Designing a minibinder against a thioredoxin fold from Verrucomicrobiota

A proline juts from the start of a helix, the first of two between the paired cysteines of this protein's thioredoxin-like motif. Our target is a thioredoxin fold domain-containing protein from Verrucomicrobiota, and the binder is a helical protein of 89 residues. All structures and binding effects here are predictions rather than measurements, and may be mistaken.

Target: MKAVTYFAAFALSATALVSHAFAEPLQGWSGDLDKALAQAKAEHKAVLVEFTGSDWCPPCKMMRAEVFSKAEFVAAASKNYILVEIDMPKGDKQLAKKNQPTVEKYKVDGFPTVLLLDASGREFSRFYASKYPKTEDFLKHLADELDKKDLD

Starting binder: SVFEVLNRYLQALADGEDAEEVKDEVLRFHARHGDEFSEEEAELVDEAYELALAVIAAGGGEEARRELVAAQRVWLEREEALRERRRRQ

Co-folded model of the target and the binder:
């Protein structure tokens, strides 16, 4: 009787069930770069691509929590950028395999990396996302990089 | 150093203080210098991030903060040991 009680307590100690949550899709972000490029062309926008490791990259997790998931960021950034997340999780091999060609194409060698692309997919800016941990500073940098591109 | 900034971040979280500015300092430092870390340094940096994320996930609760205090002491001992080994090399 008492041994059965401890088996039930073992099930409760699986508070790691909170970690069963897979990376939730970011609201307002696409996982499909080709569709995003087509949309950017139709809407006369650029593309922001965030390369991330949602289940193993601690600074990626912090940037997601502090910037990329915030409605304020998404609303402001979406004025001039189609937002794309390219995730390379360790716990979802199918997704990582799907995204590997994009990581290779753009030669991304560290996370979290942001690329800014024109609507044809040509890179005009690259930086580590964590360089701009405040939403306001991130948005200013996005505007500055777009202005520099337009002057060229 | 990154460990000095990380320790200040962990301490602010452990004390239940506002850690937003030091968190931003950690992230910017990592963006500037992260590719300069040795494997041992990167492991220690990652451990500190995970300690912080655990407290954040628990909503800054008192039990999580107490666990952080204990873990931070072990983390500091590991950082000191790494510095001593490097000084002797």
């Amino acid at each position: 009787m008492k041994a059965v009680t401890y088996f039930a307590a073992f099930a409760l100690s699986a508070t790691a069930l909170v970690s069963h949550a897979f990376a939730e899709p970011l609201q307002g972000w696409s996982g499909d770069l080709d569709k995003a490029l087509a949309q950017a062309k139709a809407e006369h926008k650029a593309v922001l691509v965030e390369f991330t490791g949602s289940d193993w990259c601690p600074p990626c997790k912090m940037m997601r929590a502090e910037v990329f998931s915030k409605a304020e960021f998404v609303a402001a950034a979406s004025k001039n950028y189609i937002l794309v997340e390219i995730d390379m999780p360790k716990g979802d091999k199918q997704l990582a395999k799907k995204n590997q060609p994009t990581v290779e194409k753009y030669k991304v060698d560290g996370f979290p990396t942001v690329l800014l692309l024109d609507a044809s997919g040509r890179e005009f800016s690259r930086f580590y996302a964590s360089k701009y941990p405040k939403t306001e500073d991130f948005l200013k940098h996005l505007a500055d990089e777009l202005d520099k591109k337009d002057l060229d | 150093s990154v460990f000095e900034v990380l320790n200040r971040y962990l301490q602010a979280l452990a004390d239940g203080e506002d850690a937003e500015e030091v968190k931003d300092e950690v992230l910017r430092f990592h963006a500037r210098h992260g590719d300069e870390f040795s494997e041992e340094e990167a492991e220690l940096v990652d451990e500190a991030y995970e300690l912080a994320l655990a407290v954040i996930a628990a909503g800054g609760g008192e039990e999580a903060r107490r666990e952080l205090v204990a873990a931070q002491r072990v983390w500091l001992e590991r950082e000191e040991a790494l510095r001593e080994r490097r000084r002797r090399q």

That proline is the target's P58. The binder's third helix lies against it and nearby P59, K61 and M62, while its second helix reaches across to the target's S130, K131, P133 and K134. Each mutant edits the binder and is compared with the template, the best design so far.

Is the predicted effect of R28V/A31T on affinity enhancing, neutral or detrimental?

Result: Detrimental, so the template stays. In the second helix, R28 rests against the target's P133, and A31 against S130 and K131. The mutant cannot be placed reliably on the target. Both new side chains branch close to the backbone, which helices tend to dislike, but their effects cannot be separated.

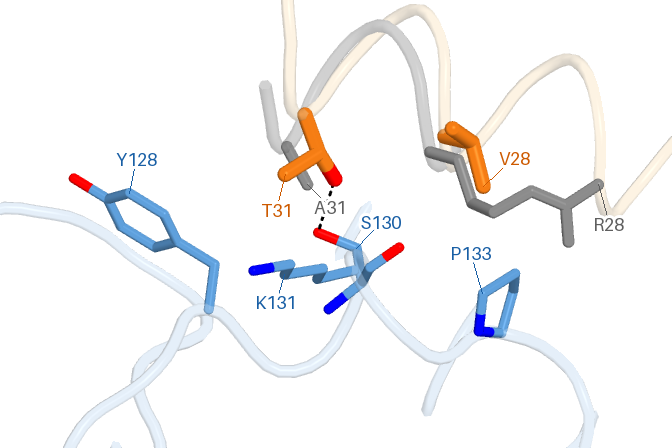
R28V/A31T near the target's S130, K131 and P133, with old side chains in gray, new ones in orange and target residues in blue. Here and below, any dashes link polar atoms that lie close in one sampled model; the text follows the consensus of the predictions, so the two can differ.

Would G34Q make the binder better?

Result: Probably, yes, by a large predicted margin, and it becomes the template. G34, late in the second helix, has no lasting contact. Glutamine lies against the target's Y128 and hydrogen bonds to the backbone of F111, and the binder's E50 now meets P58. A slim side chain with a polar tip seems well suited to this exposed backbone.

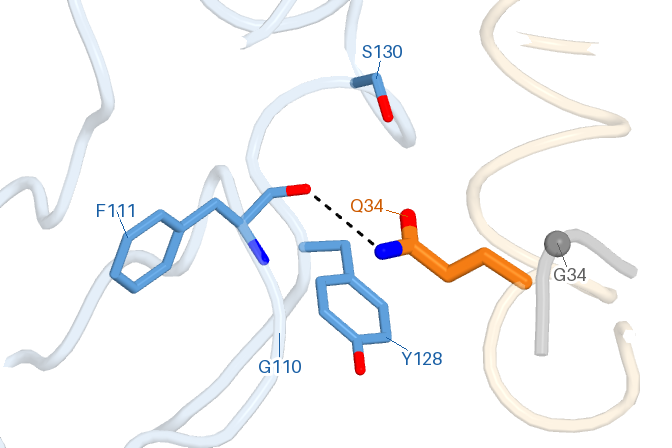
G34Q beside the target's G110, F111 and Y128.

Assume Q34L/Y49I is introduced. Is binding predicted to drop?

Result: Yes, steeply, and both edits are discarded. Leucine touches the target's G110 and Y128 but cannot hydrogen bond to F111. In the third helix, Y49 covers the target's P58, P59 and M62, whereas isoleucine reaches only the prolines. The binder's Y9 also loses M62, and its L53 loses K61. A new hydrogen bond from its H30 to S130 evidently does not compensate.

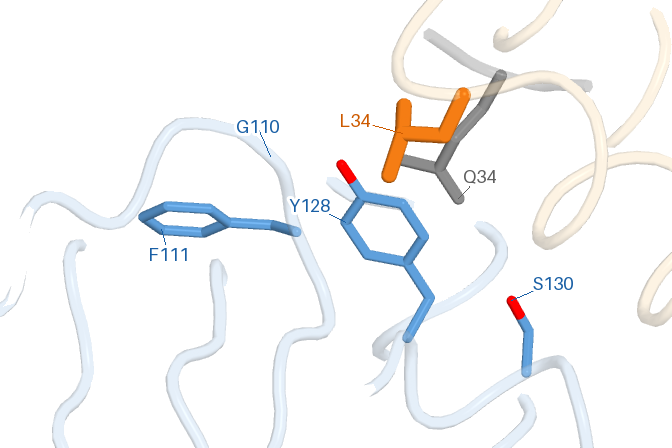
Q34L beside the target's G110, F111 and Y128.

How would you classify the predicted effect of Y49H/L53Y on affinity?

Result: Strongly detrimental, so the template stands. Histidine keeps the target's P58 and M62 but gives up P59. One turn along, L53 nestles against P58, K61 and M62, while tyrosine finds no stable partner. The binder's E21 gains a salt bridge to K134, but its D35 nears the target's like-charged D109. Thinner nonpolar cover around the prolines is a plausible cause.

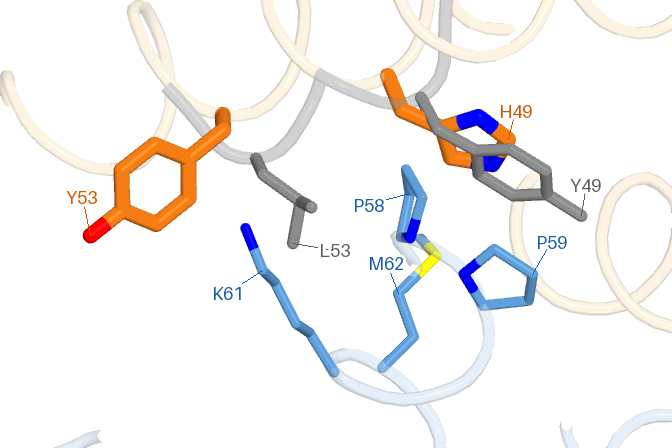
Y49H/L53Y near the target's P58, P59, K61 and M62.

Would L27T improve the binder?

Result: Probably not; it looks far worse in the prediction and is dropped. L27 sits midway along the second helix, bridging the target's P59 and M62 on one side and S130 and P133 on the other. With threonine, no dependable complex emerges. A shorter, more polar side chain probably cannot span this largely nonpolar patch.

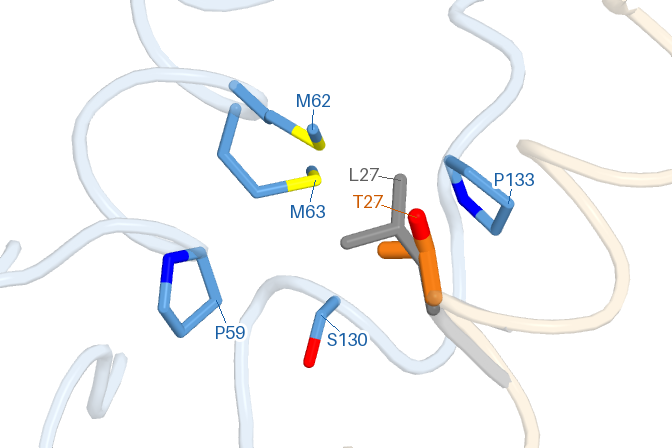
L27T overlaid on the template's pose, with the target's P59, M62, S130 and P133.

Suppose we make R28S. Is binding expected to fall?

Result: Yes, sharply, so arginine stays. R28 leans on the target's P133, while serine only grazes S130 and K131. The template shows no salt bridge here, so arginine's long hydrocarbon stem may be what counts.

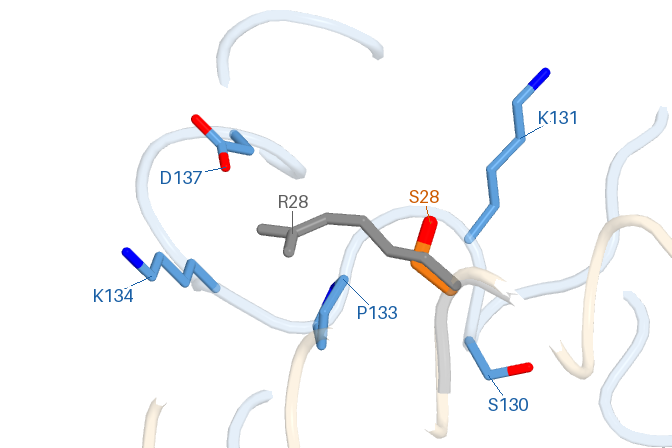
R28S near the target's S130, K131 and P133.

Is Y49M predicted to enhance affinity, leave it alone or harm it?

Result: Enhance it, and this is the new template. Methionine meets the target's P58, P59 and M62, just as tyrosine does, while the binder's Y9 loses M62 and its L53 loses P58. The contacts do not explain the gain, though a flexible nonpolar chain may fit the proline rings more comfortably.

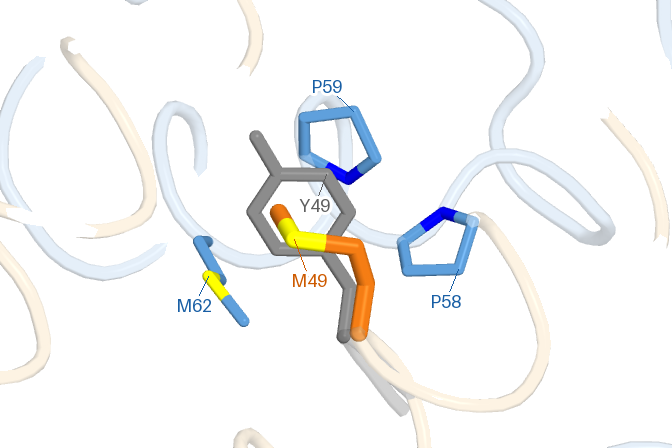
Y49M, with the two designs superimposed, against the target's P58, P59 and M62.

Would D46F give a better binder?

Result: Probably not; predicted binding looks about the same, and the edit is left out. D46, in the third helix, touches the target's P58. Phenylalanine extends that to W56, C57 and P59, yet the broader contact brings no clear benefit.

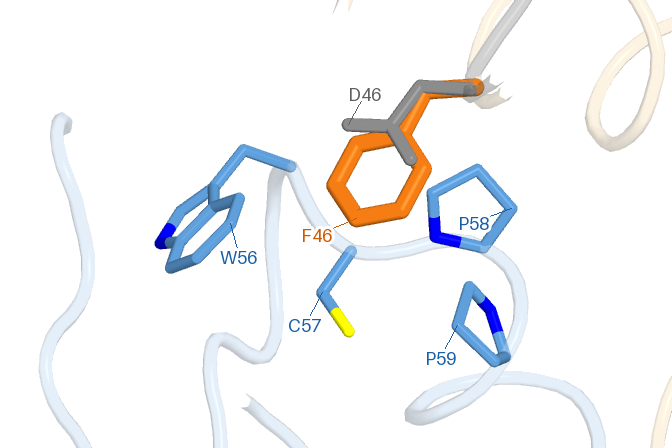
D46F beside the target's W56, C57, P58 and P59.

Assume E47Y is introduced. Does predicted binding drop?

Result: No, it stays roughly level, and the template is unchanged. Neither glutamate nor tyrosine at this third-helix position holds on to the target, which probably explains the indifference.

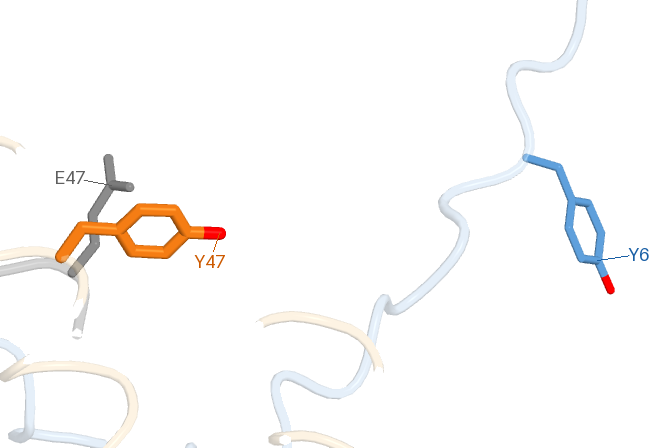
E47Y, shown with the target's Y6.

Is the predicted effect of A31Y/E47Q enhancing, neutral or detrimental?

Result: Strongly detrimental, and neither edit is kept. The mutant has no trustworthy placement on the target. Since position 47 makes no steady contact and tolerates tyrosine, suspicion falls on position 31, where alanine fits close against the target's S130 and K131. A ring may have no room there, though this edit is not tested alone.

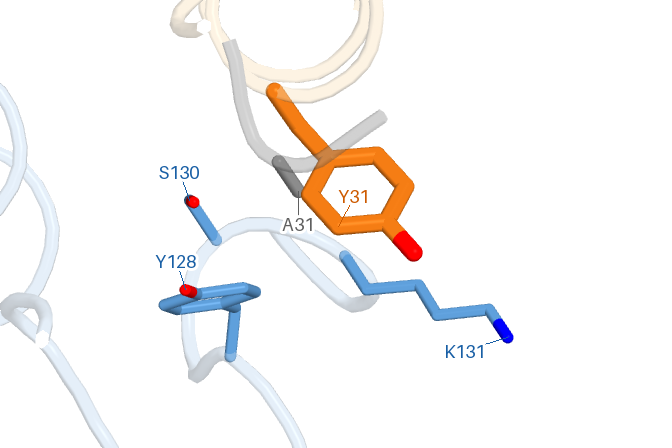
A31Y near the target's Y128, S130 and K131.

Would V74Q make the binder better?

Result: Probably not; the prediction looks much the same, so valine stays. This fourth-helix position has no persistent contact with the target before or after.

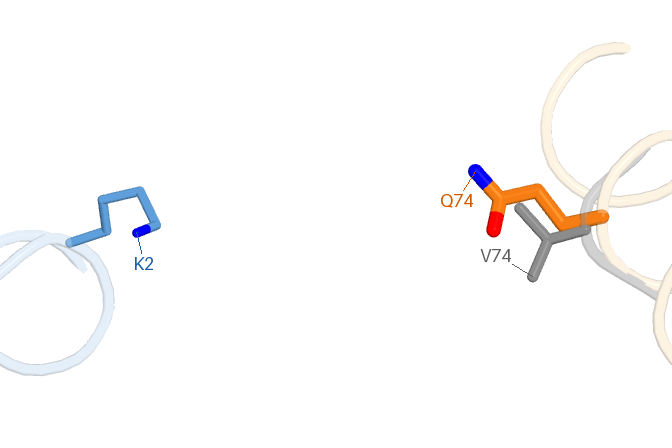
V74Q, shown with the target's K2.

With Q34Y/E67L in place, is binding predicted to weaken?

Result: Yes, greatly, and the mutant is set aside. Tyrosine keeps the hydrogen bond to the target's F111 backbone and lies against G110 and Y128. However, the binder shifts, and its D35 loses both its hydrogen bond and its packing with Y128. Position 67, in the fourth helix, stays out of contact. The bulky ring may cause the shift; either way, the F111 bond alone is not enough.

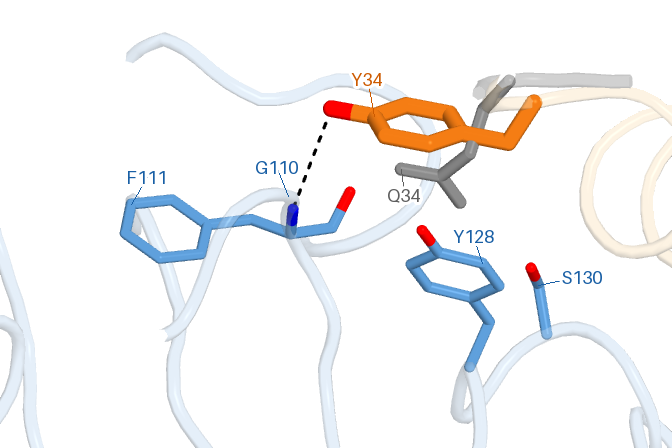
Q34Y beside the target's G110, F111 and Y128.

How would you classify the predicted effect of E50K on affinity?

Result: Detrimental, so glutamate remains. E50, in the third helix, touches the target's P58 and forms a salt bridge with K61. Lysine keeps the proline contact but loses the bridge, and the backbone hydrogen bond between the binder's L27 and the target's S130 also disappears. The charge reversal is the likely cause.

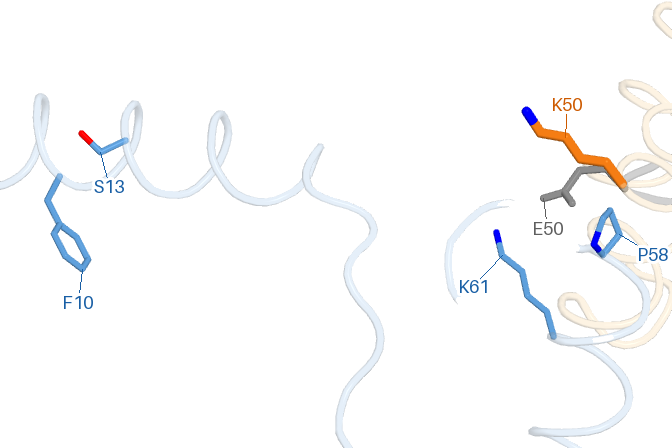
E50K near the target's P58 and K61.

Would L27T/E77M improve the binder?

Result: Probably not; it is predicted to be far worse, and the template holds. Threonine retains the target's S130 and P133 but loses leucine's reach to P59, M62 and M63, along with the backbone hydrogen bond to S130. Position 77, in the fourth helix, engages nothing on the target in either form. Given the earlier L27T result, threonine probably accounts for the loss.

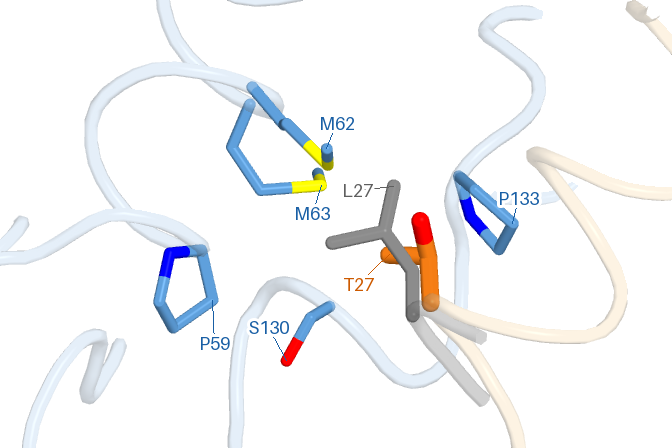
L27T among the target's P59, M62, M63, S130 and P133.

Assume E20S/R78K is introduced. Is binding predicted to drop?

Result: No, it is predicted to rise, and both edits are carried forward. E20, early in the second helix, sits near the target's like-charged E66, while serine makes no lasting contact. The binder's E21 gains a salt bridge to K134, and its L53 regains P58. Position 78, in the fourth helix, stays clear of the target. Relief of repulsion is a reasonable guess, but neither edit is tested alone.

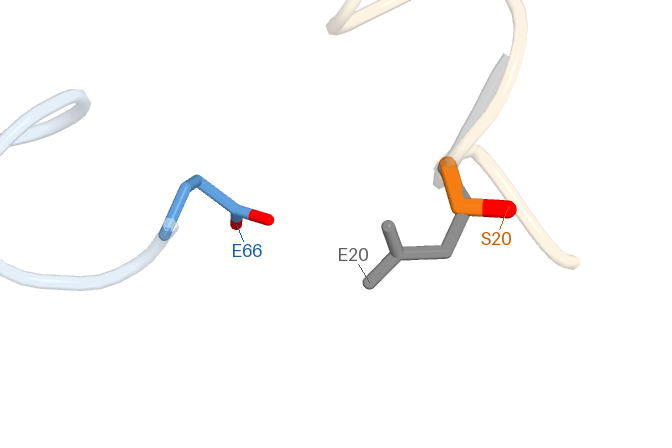
E20S near the target's E66.

The best design overall combines E20S/G34Q/Y49M/R78K. It is predicted to bind far better than the start, with a confidently modelled interface.

Final binder: SVFEVLNRYLQALADGEDASEVKDEVLRFHARHQDEFSEEEAELVDEAMELALAVIAAGGGEEARRELVAAQRVWLEKEEALRERRRRQ

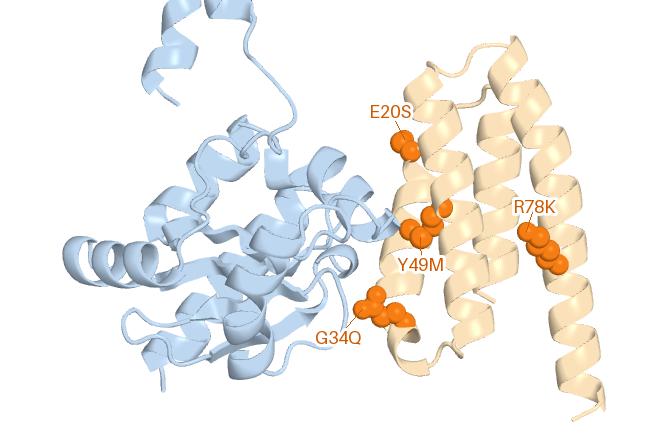
The final complex, with the target in pale blue, the binder in pale orange and side chains that differ from the start as orange spheres.

For this target, the predictions favor nonpolar cover over its P58, P59 and M62, supplied by leucine at binder positions 27 and 53 and methionine at 49. They favor arginine at 28 against the target's P133, a small alanine at 31, and glutamine at 34 reaching the target's F111 backbone, with the binder's D35 holding Y128. Around the rim, the preferred design pairs opposite charges: the binder's E50 with K61, its K23 with E66, and its E21 and D24 with K134.

The predictions argue against shortening positions 27 or 28 and against a positive charge at 50. More tentatively, because these edits come in pairs, they discourage larger residues at 31, leucine or tyrosine at 34, isoleucine or histidine at 49, tyrosine at 53 and an acid at 20. The edits tried at 46, 47 and 74 make little predicted difference.